Student: The target is a phage protein with this sequence: MQLTIKNKDLNTLYRVLDKIKITNMRANRGRAKLLAKVVDKINEYAKDETDLIDMYAAKDKDDKFVIDEHKNIKLADPAKLDELNDLLNELADEEIVIKGGEYSKRFIDFLNFLEECEDEFTSSEIILIDNILEQFEESKKGE
The starting binder is a nanobody, numbered sequentially rather than by an antibody scheme: QVQLQESGGGLVQPGGSLRLSCAASGTGLLVGLVGWYRQAPGKERELVASIRSSGSTEYAESVEGRFTISRDNVKNTLYLQMNSLKPEDTAMYYCRDLFRGSWGQGTQVTVSS

Predicted starting complex, target first:
Amino acid sequence: MQLTIKNKDLNTLYRVLDKIKITNMRANRGRAKLLAKVVDKINEYAKDETDLIDMYAAKDKDDKFVIDEHKNIKLADPAKLDELNDLLNELADEEIVIKGGEYSKRFIDFLNFLEECEDEFTSSEIILIDNILEQFEESKKGE
Amino acid sequence: QVQLQESGGGLVQPGGSLRLSCAASGTGLLVGLVGWYRQAPGKERELVASIRSSGSTEYAESVEGRFTISRDNVKNTLYLQMNSLKPEDTAMYYCRDLFRGSWGQGTQVTVSS
């Protein structure tokens, strides 16, 4: 069992997983393992974004960021702002894969619970949940 | 656009402590390089503390040793722990992405003399 999620959706996924009320311990153990992997991906995304910004940022002699008159990080080359923004947007839209591996049964236990979950969600959370459940349905056909 | 909302300000006596929080709303980021700014009465906004996703921090000289910035990437929340507060720390405090953030409403910190 695996899930494909965009980097920009990882925080929303964390919030969904964190707020769902689960009394079924099998589903709860599935949630716990999925949460752990989501946390790892969030931290990886944060590092990748920082590395991109760091590559374009102006630095002083002490390797500190230079701040401009608008109180923003100064780019080493201001003409490259659009290039940096394109890379950041590409990173945000990048799809990452969360694999269950040895925990695939627990992921399935959680996803079965999620199909019948009665919690209240925002519109963005519902869109994410729908995407996840569509992937789960497709995985049942092949697995 | 990420919209940031500051909280945790208040009135405190000199030598007291406050912890400010900054929560992001909407899709995406409080990832990367973020920090706290402040604006004292009659002064320009100044960067007080910043933190990279690696955990590396930078501080203005005026607050070094007294203030601690931290971040929870998972909760998408930035914190500023302020200890040993002085009357000159009185200001409106803002959190912001240092690359392309916008200004929020801020949270007022007032240190009574």
């Amino acid at each position: 069992m695996q899930l494909t999620i965009k980097n920009k959706d990882l925080n929303t996924l964390y919030r969904v997983l964190d707020k769902i009320k689960i009394t079924n311990m099998r589903a709860n153990r599935g949630r716990a393992k999925l949460l752990a992997k989501v946390v790892d991906k969030i931290n990886e995304y944060a590092k990748d974004e920082t590395d991109l910004i760091d590559m374009y940022a102006a630095k002083d002699k002490d390797d500190k960021f230079v701040i401009d008159e608008h109180k923003n990080i100064k780019l080493a080359d201001p003409a490259k702002l659009d290039e940096l923004n394109d890379l950041l947007n590409e990173l945000a839209d990048e799809e990452i894969v969360i694999k269950g591996g040895e925990y695939s049964k627990r992921f399935i236990d959680f996803l079965n619970f999620l199909e019948e979950c009665e919690d209240e969600f925002t519109s963005s959370e519902i869109i994410l949940i729908d995407n996840i459940l569509e992937q789960f349905e497709e995985s049942k056909k092949g697995e | 656009q990420v919209q940031l909302q500051e909280s945790g300000g208040g009135l405190v006596q000199p030598g007291g402590s406050l912890r400010l929080s900054c929560a992001a709303s909407g899709t995406g980021l409080l990832v990367g390089l973020v920090g706290w700014y402040r604006q004292a009465p009659g002064k320009e906004r100044e960067l007080v503390a910043s933190i990279r996703s690696s955990g590396s921090t930078e501080y203005a000289e005026s607050v070094e040793g007294r203030f601690t910035i931290s971040r929870d990437n998972v909760k998408n929340t930035l914190y500023l722990q302020m200890n040993s507060l002085k009357p000159e720390d009185t200001a409106m405090y803002y959190c912001r992405d240092l690359f392309r953030g916008s200004w929020g409403q801020g949270t007022q910190v007032t240190v009574s003399s």
How does it sit?

Tutor: Its CDR3 pairs backbones with the target loop at Ile73 through Leu98, and rests Phe99 against target Ile53, Leu84 and Leu88. Leu33 in CDR1 covers target Phe65 and Ile73, Arg52 in CDR2 forms a salt bridge with target Asp54, and framework residues surround target Lys71. Every structure and binding effect here comes from computation, not experiment. We compare each design with the template, the best one so far.

Student: Would G28L/L98F/F99R/R100K leave predicted binding unaffected?

Tutor: No, it drops. With one CDR1 and three CDR3 mutations, no reliable pose emerges. Putting charged arginine where binder Phe99 meets hydrophobic side chains may be costly, but no mutation can be singled out.

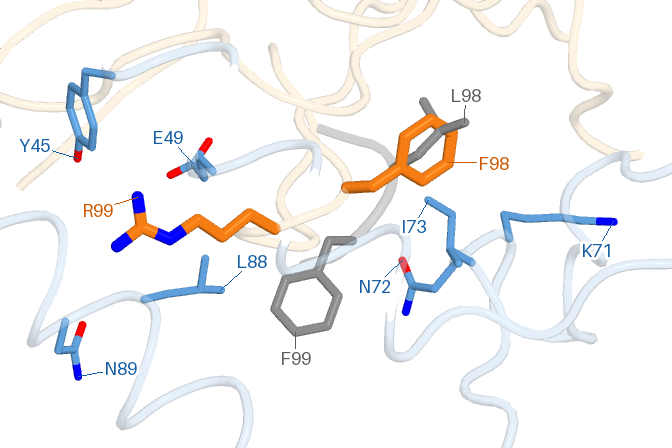
F99R and L98F overlaid on the earlier pose near target Ile73 and Leu88, with old side chains gray, new ones orange and target residues blue. Only one of the repeated predictions is pictured each time, with dashes for its possible hydrogen bonds; a bond that most other predictions lack is treated as absent in the text.

Student: Is binding impaired by G26T/G32D/R52K/L98N?

Tutor: Yes, in the prediction. The mutations span all three CDRs, including the residues holding target Asp54 and Ile73. The pose is too uncertain to explain the loss.

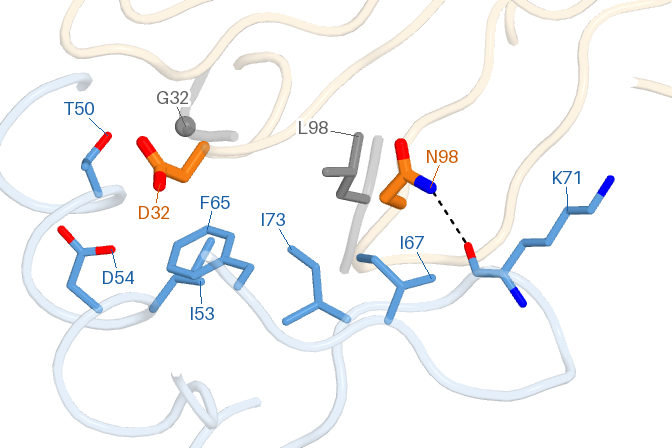
L98N and G32D near target Thr50, Phe65 and Ile73.

Student: What is the predicted effect of L29R?

Tutor: None. Leu29 in CDR1 has no stable contact, and arginine only grazes target Glu49, so the template stays.

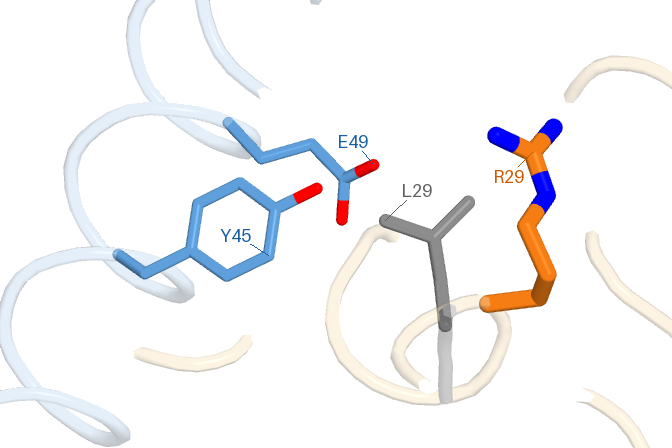
L29R beside target Tyr45 and Glu49.

Student: In deciding what to keep, should we expect G28D/L29K/R52H/F99Y to bind worse?

Tutor: No, about the same, so it isn't kept. Binder Lys29 gains a salt bridge to target Glu49, while His52 gives up the one to target Asp54. Binder Tyr99 leaves target Ile53 but keeps Leu84 and Leu88 and hydrogen-bonds to Asn85. Gains and losses may cancel.

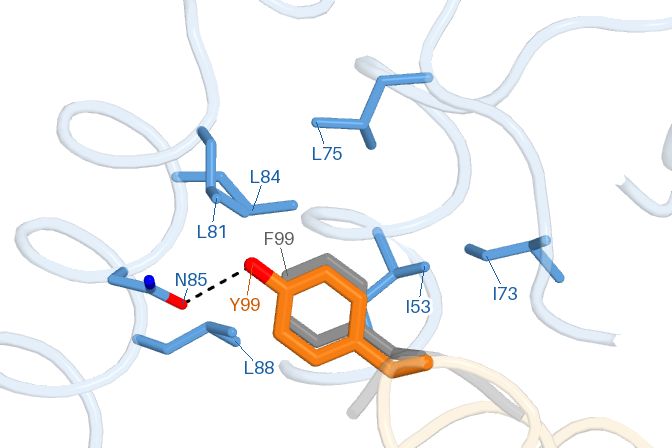
F99Y among target Leu81, Leu84, Asn85 and Leu88.

Student: Would G28Q be a gain or a loss?

Tutor: Neither, as modelled. Gly28 in CDR1 only brushes target Asn11, and glutamine finds no lasting partner. New backbone hydrogen bonds from binder Gly32 to target Glu49 and Thr50 bring no evident benefit.

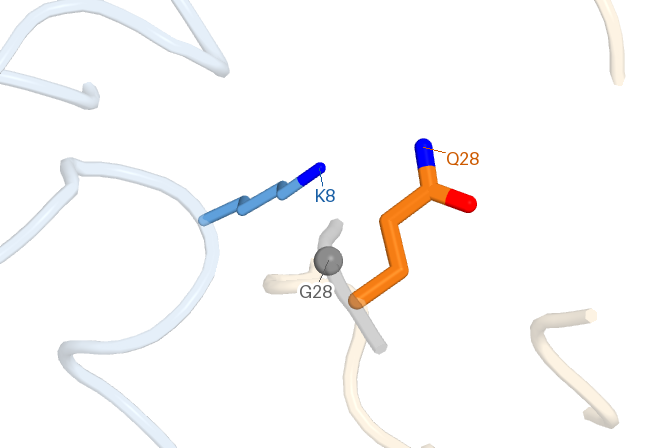
G28Q with target Lys8.

Student: Is it true that L98S leaves binding unaffected?

Tutor: No, predicted binding rises greatly, and this becomes the template. Serine keeps the CDR3 backbone pairing with target Ile73 and adds a hydrogen bond to the backbone of target Lys71. The pose shifts: binder Leu29 reaches target Ala46 and Glu49, while the framework loses its polar bonds to Lys71. A small polar side chain probably lets CDR3 settle more comfortably against this loop.

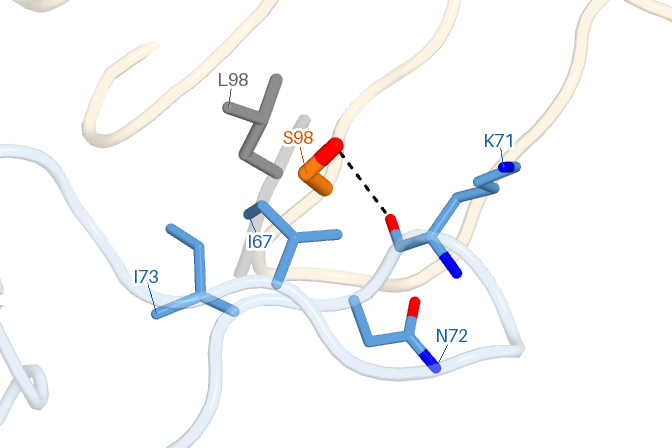
L98S beside target Lys71, Asn72 and Ile73.

Student: Is binding impaired by G28F/R52H/R96K/G101A?

Tutor: Not at all; the prediction improves, and all four carry forward. Phe28 in CDR1 lies against target Glu49 and Leu88, which glycine could not cover. Binder His52 retains target Phe65 without the Asp54 salt bridge. In CDR3, Lys96 keeps target Lys71 and Asn72 but loses arginine's bonds to the loop backbone, and Ala101 hardly engages. The added aromatic packing may help, though nothing isolates it.

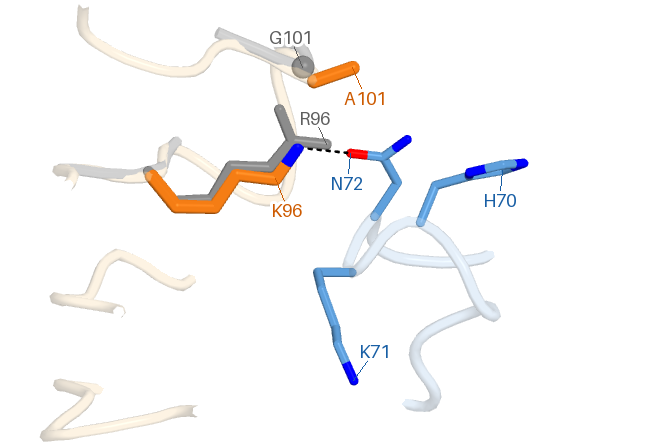
R96K and G101A near target His70, Lys71 and Asn72.

Student: Give me a verdict on the expected effect of H52Y.

Tutor: None. Both rings rest on target Phe65 from CDR2, and tyrosine's extra reach to target Lys64 seems to add little. His52 stays.

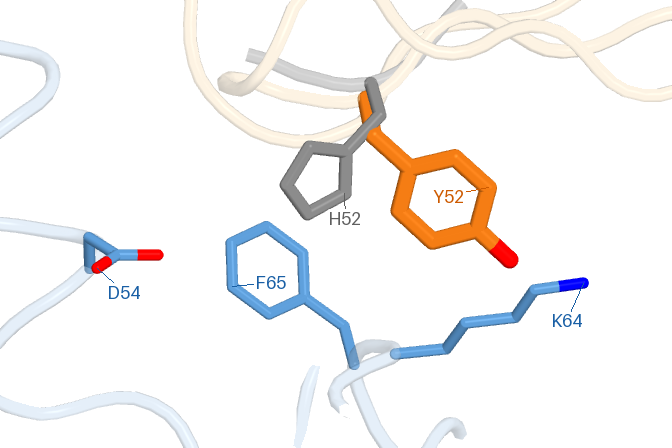
H52Y near target Asp54, Lys64 and Phe65.

Student: Should L33Y bind worse than the template?

Tutor: Yes, it is predicted to. Leu33 in CDR1 sits on target Phe65 and Ile73; tyrosine keeps both and adds Ile67. Those contacts don't explain the decline, though a bulkier ring with a hydroxyl may fit this nonpolar patch poorly.

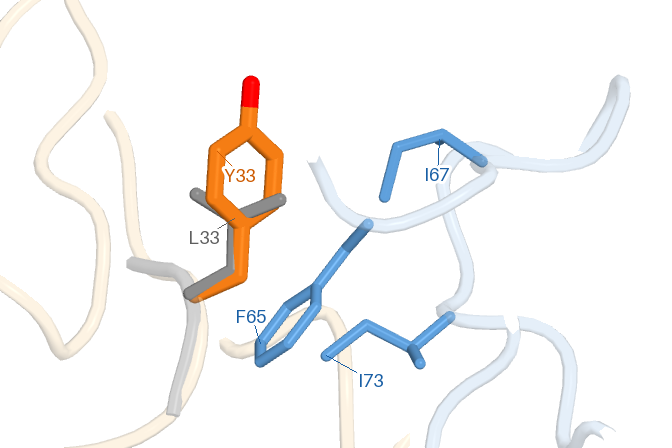
L33Y against target Phe65, Ile67 and Ile73.

Student: Is L33D a gain or a loss?

Tutor: A large predicted loss. Aspartate still meets target Phe65 but loses Ile73. It is shorter than leucine, and shielding its charge from water against hydrophobic residues is probably expensive.

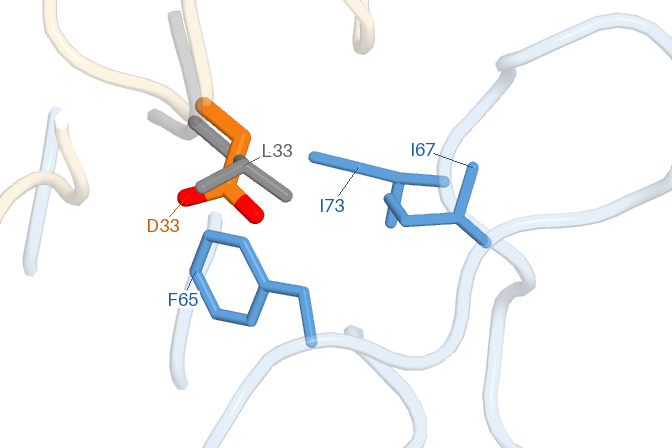
L33D near target Phe65, Ile67 and Ile73.

Student: Would T27Q/S53L/K96W/S98R leave binding unaffected?

Tutor: No, computed binding falls sharply. All four replace contacting residues with larger ones, across the three CDRs, including the pair that holds the target's Lys71 loop. No dependable pose remains to show which matters.

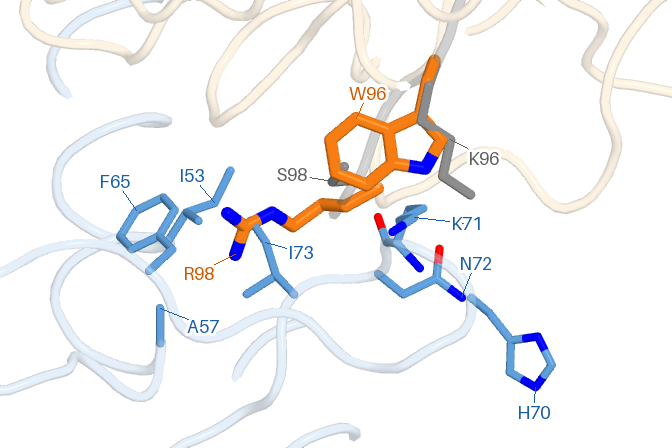
S98R and K96W overlaid on the earlier pose near target Lys71, Asn72 and Ile73.

Student: Is binding impaired by S98R alone?

Tutor: Yes, severely in the prediction. The backbone pairing with target Ile73 survives, but the hydrogen bond to target Lys71 and the packing on Asn72 and Ile73 disappear. Arginine seems too long for this spot, and could by itself account for the previous design's decline.

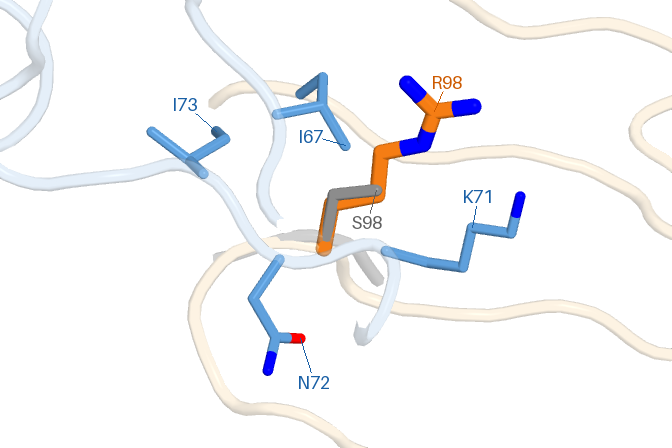
S98R beside target Lys71, Asn72 and Ile73.

Student: How would you sum up the prediction for L29E?

Tutor: Decline. In this template, binder Leu29 lies on target Tyr45 and Ala46, its backbone bonded to Glu49. Glutamate gains a hydrogen bond to target Asn11 but brings a negative charge near Glu49, and binder Thr27 and Phe28 lose contacts. Repulsion plausibly unsettles CDR1; positive residues here brought no net penalty on the starting design.

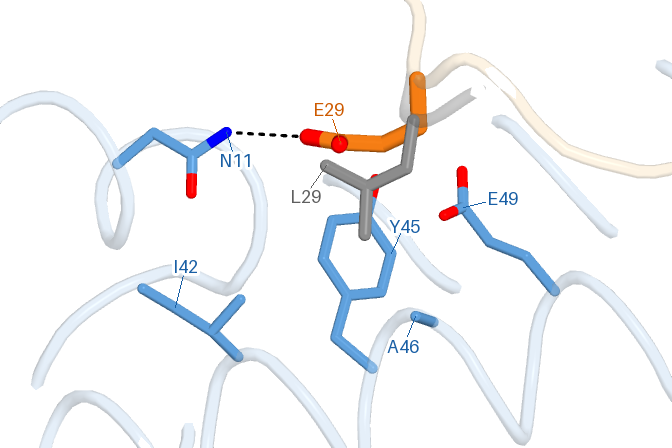
L29E among target Asn11, Tyr45 and Glu49.

Student: Should we expect S53A to bind worse than the template?

Tutor: No, about the same. This CDR2 residue trades contact with target Thr50 for Phe65, so the hydroxyl appears dispensable here. The template is unchanged.

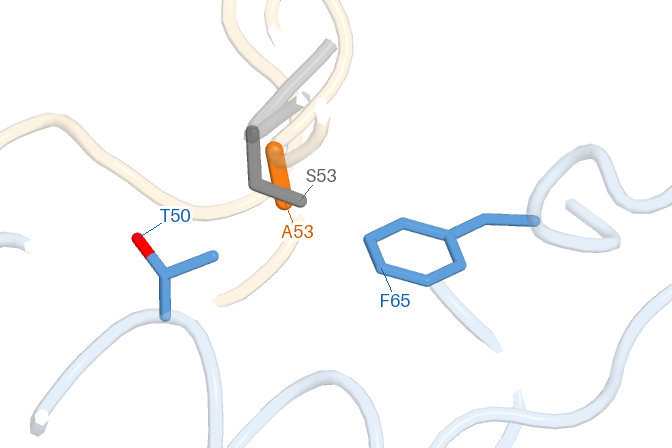
S53A with target Thr50 and Phe65.

Student: Would R100Y be a gain or a loss?

Tutor: A predicted gain, making it the new template. In CDR3, Arg100's salt bridge to target Glu49 gives way to a tyrosine hydrogen bond. Elsewhere, binder Val31 reaches target Thr50, and framework Val74 and Lys75 reach target Ile42 and Tyr14. The benefit may come from better overall seating, with Glu49 still given a partner.

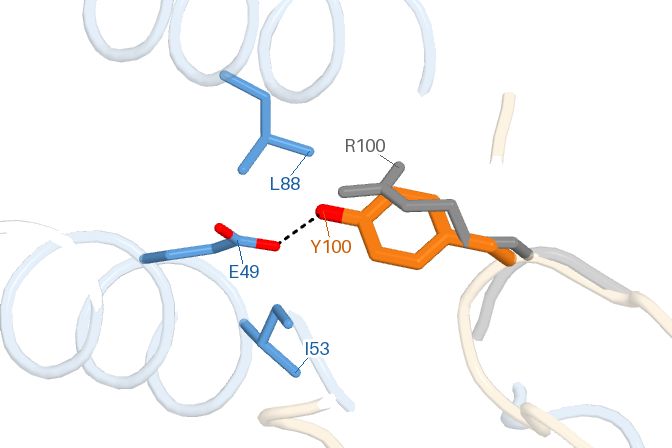
R100Y near target Glu49, Ile53 and Leu88.

Student: Is it true that V31E makes no difference to binding?

Tutor: No, binding is expected to drop. Val31 in CDR1 nestles against target Ala46, Glu49 and Thr50. Glutamate hydrogen-bonds to Thr50 but puts like charge beside Glu49, and binder Ser53 loses target Asp54 and Phe65. As at position 29, repulsion probably outweighs a new hydrogen bond.

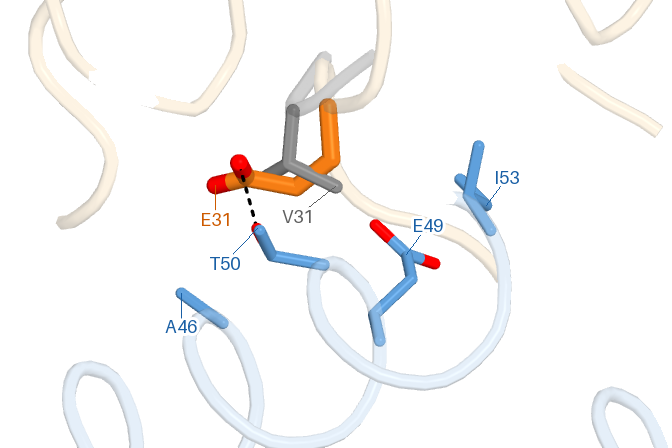
V31E against target Ala46, Glu49 and Thr50.

Student: Is binding impaired by S98W?

Tutor: Yes, the modelled loss is large. Tryptophan keeps the backbone pairing and touches target Ile67, Lys71 and Ile73, but it loses serine's hydrogen bond to Lys71, and binder Leu33 comes off Ile73. Leucine, arginine and tryptophan all fare much worse than serine here, suggesting a tight space that rewards a small hydrogen-bonding group.

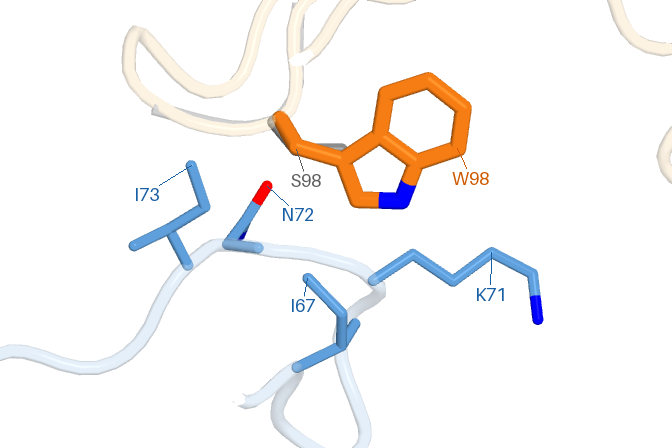
S98W among target Ile67, Lys71 and Ile73.

Student: Which design comes out best overall?

Tutor: The one carrying G28F/R52H/R96K/L98S/R100Y/G101A, with a confidently modelled interface and far better predicted binding than the start. Its sequence is: QVQLQESGGGLVQPGGSLRLSCAASGTFLLVGLVGWYRQAPGKERELVASIHSSGSTEYAESVEGRFTISRDNVKNTLYLQMNSLKPEDTAMYYCKDSFYASWGQGTQVTVSS

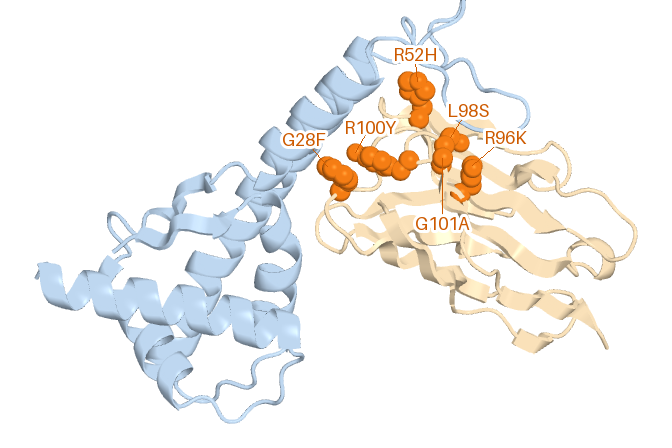
The whole final complex, with the target pale blue, the binder pale orange and side chains that differ from the start as orange spheres.

Student: What does this target want from a binder?

Tutor: The predictions favor serine at binder position 98, bonded to the backbone of the target loop at Lys71 and Ile73, and leucine at 33, covering target Phe65 and Ile73. Binder Phe99 supplies an aromatic ring for target Ile53, Leu84 and Leu88, though it was never mutated alone. Around target Glu49, the best design uses uncharged residues: Phe28, Leu29 and Val31 for packing, and Tyr100 for a hydrogen bond. Framework Val74 extends the contact to target Tyr14, Val39 and Ile42.

Binder positions 52 and 53 are more forgiving, accepting histidine or tyrosine and serine or alanine respectively. The predictions argue against bulk at 98, aspartate or tyrosine at 33, and glutamate at 29 or 31, beside target Glu49.